Engineer: The target is a bacterial Sel1 repeat family protein: MILADYIAGEEANQRGDRQTAFQEFYAAAQKGDGRAYGKLGSMYLYGLGTKKDYHQAYIWFHMGYLTGERESERFRDAASSMMNRKEYLKAVDAAEIQRVKLNLGTEPPQQMPPKPNR

The starting binder is a nanobody, numbered sequentially along its chain: QVQLQESGGGLVQAGGSLRLSCAASEHIFSTYDMGWFRQAPGKEREFVAAISRIFGIVYYADSVKGRFTISRDNAKRTQYLQMSSLKPEDTAVYYCAASRDFLGFVPGSDIDYWGQGTQVTVSS

Co-folded model of the target and the binder:
Amino acid sequence: MILADYIAGEEANQRGDRQTAFQEFYAAAQKGDGRAYGKLGSMYLYGLGTKKDYHQAYIWFHMGYLTGERESERFRDAASSMMNRKEYLKAVDAAEIQRVKLNLGTEPPQQMPPKPNR
Amino acid sequence: QVQLQESGGGLVQAGGSLRLSCAASEHIFSTYDMGWFRQAPGKEREFVAAISRIFGIVYYADSVKGRFTISRDNAKRTQYLQMSSLKPEDTAVYYCAASRDFLGFVPGSDIDYWGQGTQVTVSS
């Protein structure tokens, strides 16, 4: 179930079990749990529980951006800055494929201000 | 102006627990990723734990994984290091640290701000 995967990922994250955290956040993200997108993107960006991968980081931060997670845009752009033009264009194409798989819109929701981090 | 201020150090028996606190200025807490280092007498300062500001991804040194937990309290602008199952080899001065880049806590990266340190002593 989507909720169980994300919760297991966060529990693993808190105890420092990076491989389990990555696997569970990956599963949650593939099932459309938007809470996992930015976390998964971060794990690819830093190489935590997985090999560092700017291509995958771009994709998942873009998914976070499309769900209205405003910080994901900045992190997506940071990932893109680490790629050459050819790599970037491949990541853009892959992100479009992932967007369609997840049935996300082409733009973020026109939305409320981000909630304060509490 | 105090940028980072640690508290909670002290003397504890092996197997015991302590919680360290690091209060940060608003600017540091809202802009920087935070973490902990430690330094035992005669040894180099070593990484202990870090937590990313936005997505809450945590990272621990292998020597403390499973025993220490890092967390943040946004309302108090404070990070915590909960230490349990303490061993004599955990004896050190513990430093709060802040970096603009989460990778700044991985070896070979720069730390932008350091606290003054708090002593933790674990007796047999």

Analyst: All structures and binding effects here are predicted by computer rather than measured in a laboratory.

Engineer: The first round changes the binder's CDR2: V to L at position 58 and Y to Q at 59. V58 touches target N13, with a backbone hydrogen bond, and Y59 lies against target R18 and L48. What happens?

Analyst: The variant is expected to be a much weaker binder. L58 keeps its contacts and adds target Q14, but Q59 loses R18. Losing an aromatic ring beside arginine may hurt, though either substitution could be responsible.

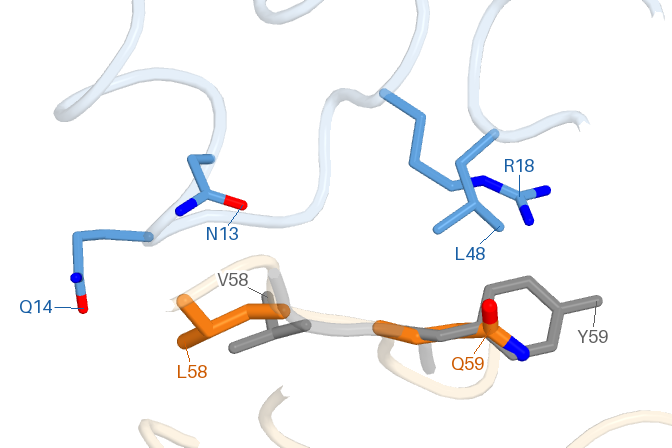
Substitutions at 58 and 59 near target N13, Q14, R18 and L48, with old side chains gray, new ones orange and target residues blue. Only one of the repeated predictions is pictured each time, with dashes for its possible hydrogen bonds; some don't hold up in repeat predictions, and the text doesn't count them.

Engineer: What about F to N at position 55 with I to V at 57? F55 sits among target G38, K39, F61, E69 and F75, its backbone hydrogen-bonded to K39. I57 also touches K39.

Analyst: Binding is far less likely, by the model, which finds no reliable placement. Small, polar asparagine probably cannot fill the ring's pocket, but valine may contribute too.

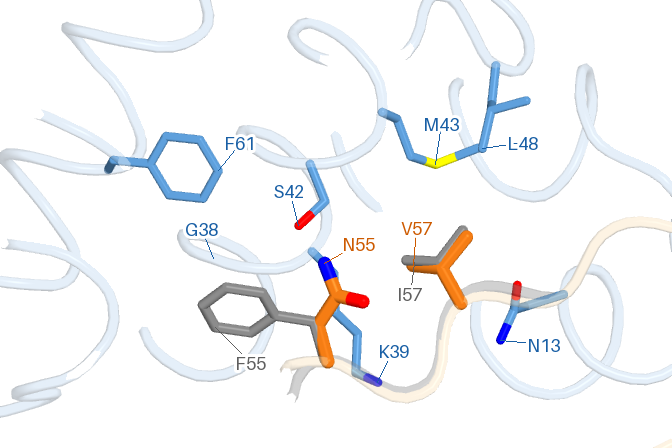
Substitutions at 55 and 57, laid onto the earlier pose, near target G38, K39 and F61.

Engineer: In CDR3, F102 and L103 both touch target Y46. Suppose we change F to W at position 102 and L to V at 103?

Analyst: Expect a much weaker binder. Both still touch Y46 and W102 adds target L48, while binder F55 loses target E69. The larger ring may fit poorly, though this pair cannot establish that.

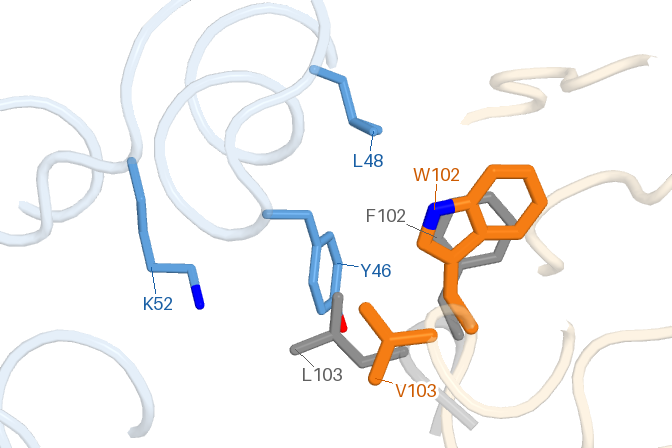
Substitutions at 102 and 103 near target Y46 and L48.

Engineer: And I to V at position 54 in CDR2, where isoleucine touches target E71?

Analyst: This is more likely to bind, by the model, and becomes the best design so far. V54 touches target F75 as well as E71, perhaps because the shorter side chain settles closer.

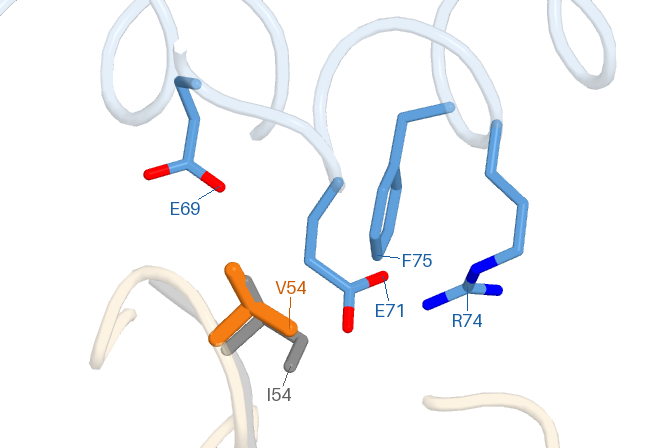
I to V at 54 near target E71 and F75.

Engineer: Keeping V54, what about F to Y at both position 55, in its pocket, and 102, against target Y46?

Analyst: Predicted binding is much weaker. Both rings keep their contacts and Y55 gains a hydrogen bond to target S72, but framework Y60 loses its bond to target Q14's backbone. One or both hydroxyls may be costly to bury.

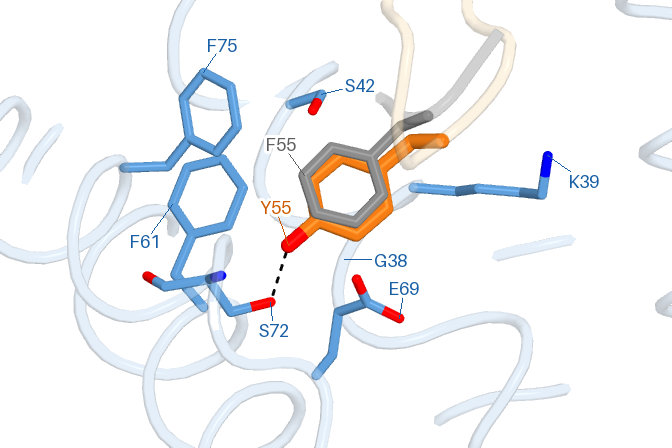
F to Y at 55 near target F61, S72 and F75.

Engineer: Next is I to M at position 57, which touches target K39, and V to I at 106, a CDR3 residue without lasting target contact.

Analyst: The result is expected to be a stronger binder, and both are kept. M57 reaches target N13 and M43 besides K39, while I106 stays unengaged. Methionine's flexible reach is a plausible explanation, although its effect is not isolated.

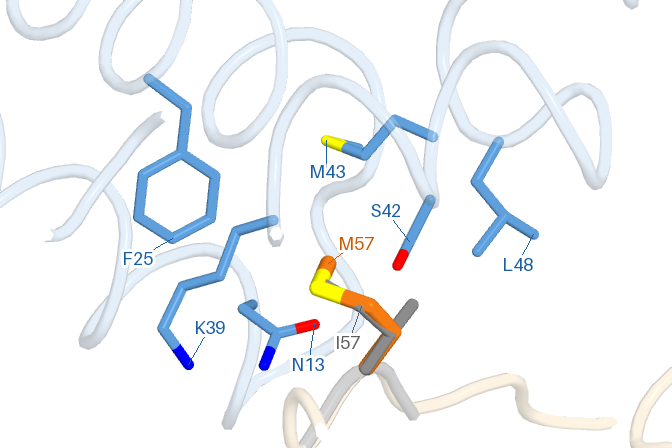
I to M at 57 near target N13, K39 and M43.

Engineer: What does F to W at position 102 do alone, replacing the ring against target Y46?

Analyst: By the model, binding becomes far less likely. W102 again touches Y46 and L48, so the extra contact brings no net benefit. The site probably suits phenylalanine's smaller shape.

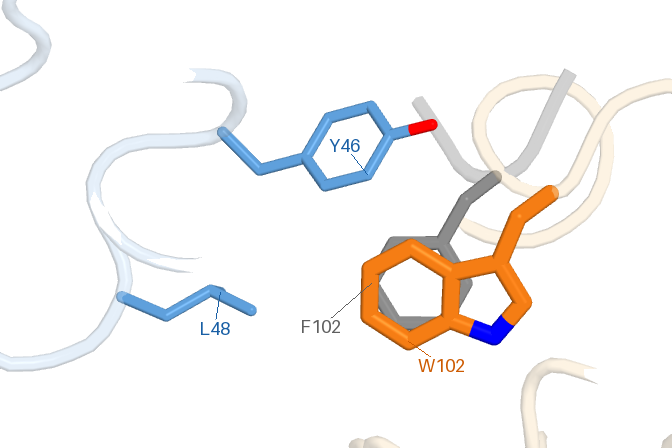
F to W at 102 near target Y46 and L48.

Engineer: Consider G to W at position 56 and Y to H at 59. G56 makes a backbone hydrogen bond to target N13, and Y59 touches target R18 and L48.

Analyst: That is expected to be a weaker binder. W56 keeps the bond but adds nothing, and H59 touches and hydrogen-bonds to R18 but loses L48. Either losing glycine's flexibility or shrinking the ring could explain it.

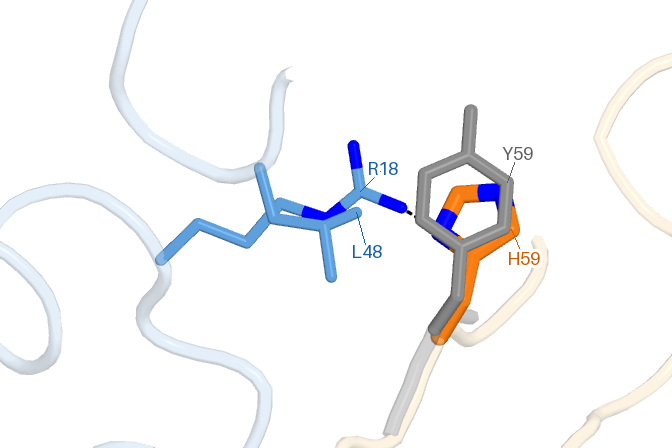
Y to H at 59 near target R18 and L48.

Engineer: How about F to A at position 55, the pocket ring, with L to V at 103, beside target Y46?

Analyst: The pair is much less likely to bind, by the model, and no dependable complex emerges. Alanine would leave the pocket largely empty, though V103 cannot be cleared of blame.

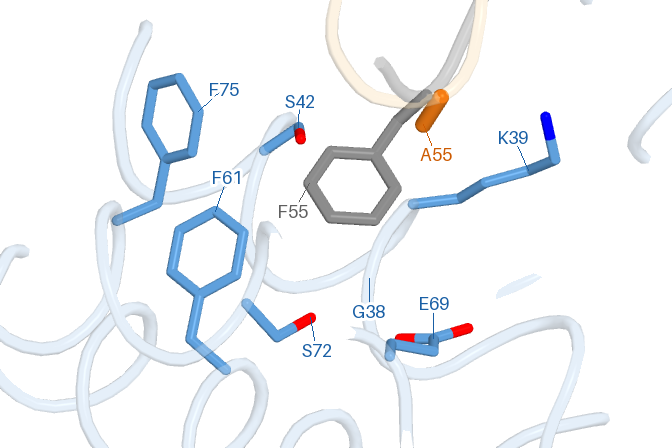
F to A at 55 near target K39, F61 and F75.

Engineer: Now L to S at position 103 and D to G at 110, both in CDR3. L103 touches target Y46, and D110 has no persistent partner.

Analyst: This is expected to be a stronger binder and is the new best design so far. S103 still touches Y46 and G110 stays unengaged. The contacts do not explain the gain, but leucine appears dispensable here.

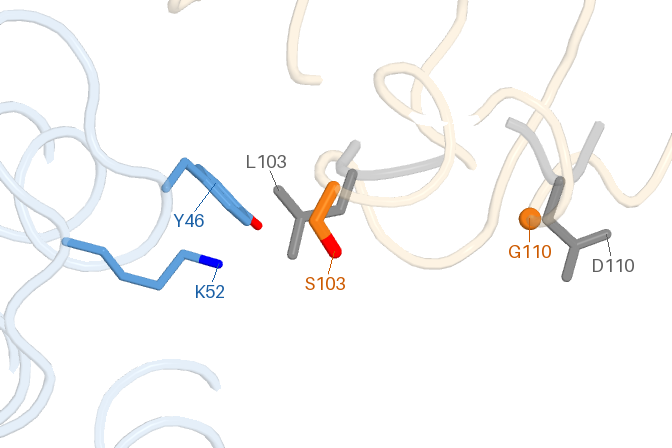
Substitutions at 103 and 110, shown with target Y46 and K52.

Engineer: What about V to K at position 54, against target E71 and F75?

Analyst: The model makes it far less likely to bind. K54 touches both but forms no salt bridge with E71. Its length and charge may be awkward beside F75 and near target R74.

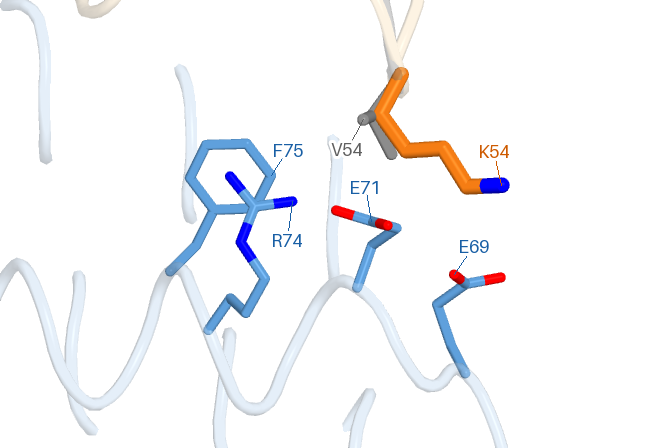
V to K at 54 near target E71, R74 and F75.

Engineer: And F to R at position 102, the ring against target Y46?

Analyst: A much weaker binder is expected. R102 only grazes target Y46 and R74, and binder V54 loses target F75. Arginine probably sacrifices ring packing while bringing like charges together.

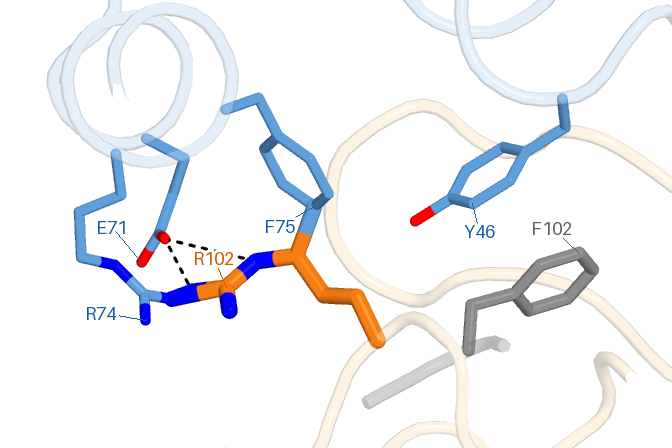
F to R at 102, with the old binder laid onto the new pose, near target Y46 and R74.

Engineer: Neither P107 nor S109 in CDR3 has a regular target contact. What follows from P to E at position 107 and S to R at 109?

Analyst: Binding is more likely, by the model, so both carry forward. E107 forms a salt bridge with target K52, R109 stays unengaged, and binder S103 leaves target Y46. The charge pair plausibly helps, but the substitutions are not separated.

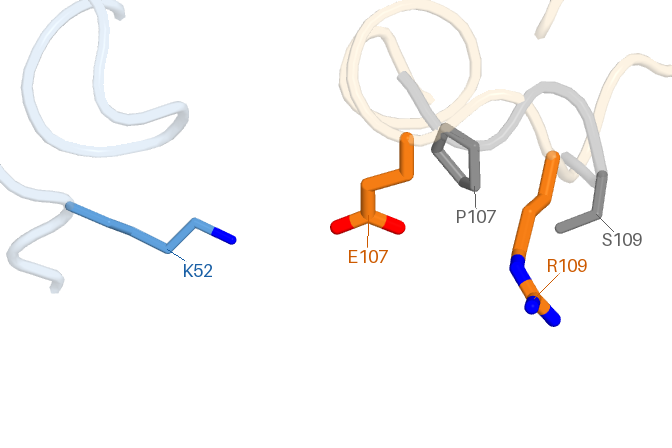
Substitutions at 107 and 109, shown with target K52.

Engineer: Take F to S at position 55, in the pocket, with D to Q at 101, a CDR3 residue that just brushes target Y46.

Analyst: This is far less likely to bind, by the model, with no trustworthy docking. Losing the ring is again the likely cause, although Q101's share is unknown.

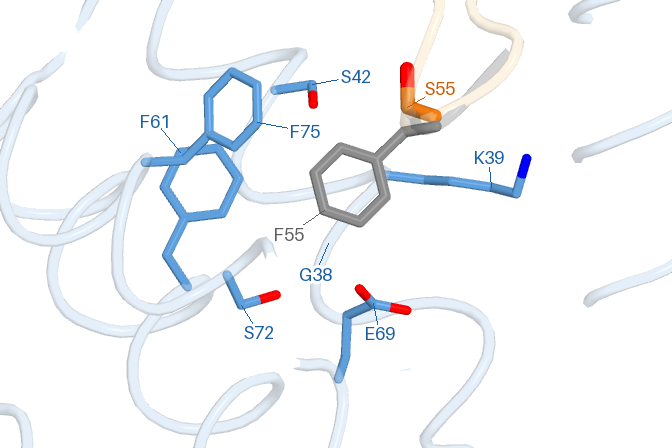
F to S at 55, laid onto the earlier pose, near target K39, F61 and F75.

Engineer: What about M to L at position 57, which touches target N13, K39 and M43?

Analyst: Expected binding is about the same, so methionine stays. L57 keeps K39 and M43, trading N13 for target S42 and L48. Either hydrophobic side chain seems to cover this patch adequately.

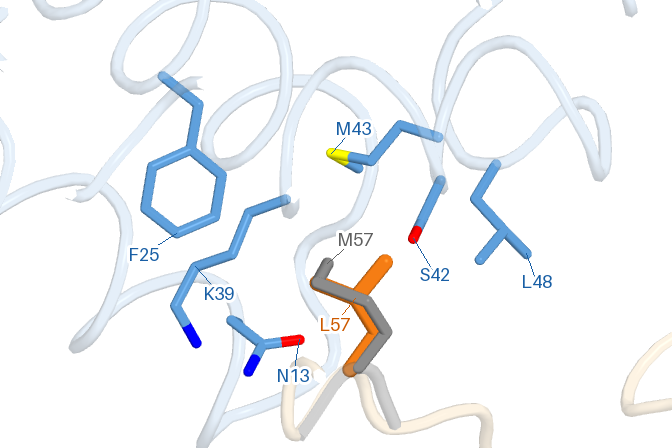
M to L at 57 near target N13, K39, S42, M43 and L48.

Engineer: And F to P at position 55 with Y to F at 59? F55 fills its pocket and bonds to target K39, while Y59 now touches only target R18.

Analyst: The variant is much less likely to bind, by the model, which cannot place it with confidence. Proline removes the ring and the backbone NH, and may distort the loop. The effect of F59 alone is unknown.

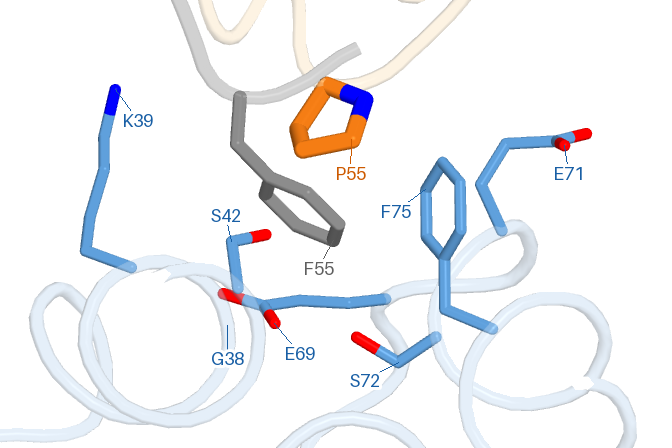
F to P at 55 near target G38, K39 and F75.

Engineer: Which design comes out best overall?

Analyst: The one carrying V54, M57, S103, I106, E107, R109 and G110, expected to be a much stronger binder than the start: QVQLQESGGGLVQAGGSLRLSCAASEHIFSTYDMGWFRQAPGKEREFVAAISRVFGMVYYADSVKGRFTISRDNAKRTQYLQMSSLKPEDTAVYYCAASRDFSGFIEGRGIDYWGQGTQVTVSS

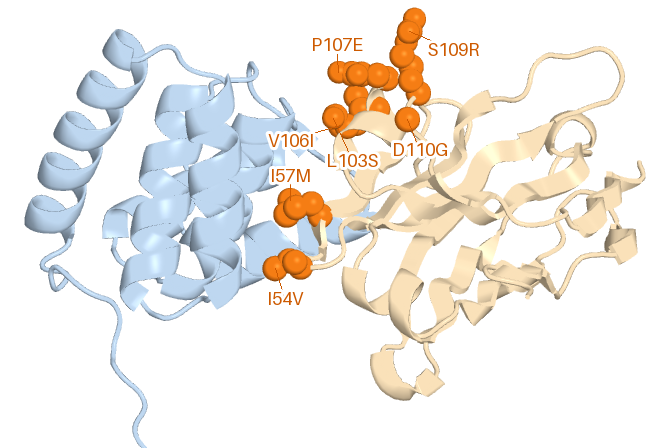
The final complex, with the target pale blue, the binder pale orange and side chains that differ from the start as orange spheres.

Engineer: What does this target want from a binder?

Analyst: The predictions favor a CDR2 anchored by phenylalanine at 55, among target G38, K39, F61, E69 and F75. Beside it they favor small, hydrophobic valine at 54 and methionine or leucine at 57. The binder's backbone at 56 and 58 hydrogen-bonds to target N13, Y59 lies against target R18, and Y60 bonds to target Q14. In the final complex, binder R53 also pairs with target E71.

In CDR3 they favor phenylalanine at 102 against target Y46, with I106 now touching target Y46 and L48, and glutamate at 107 facing target K52. Position 103 tolerates serine.

They argue against lysine at 54 and tryptophan or arginine at 102. Every variant replacing F55 or Y59 also fares worse, although each carries a second substitution. Extra contacts or hydrogen bonds alone do not ensure stronger predicted binding.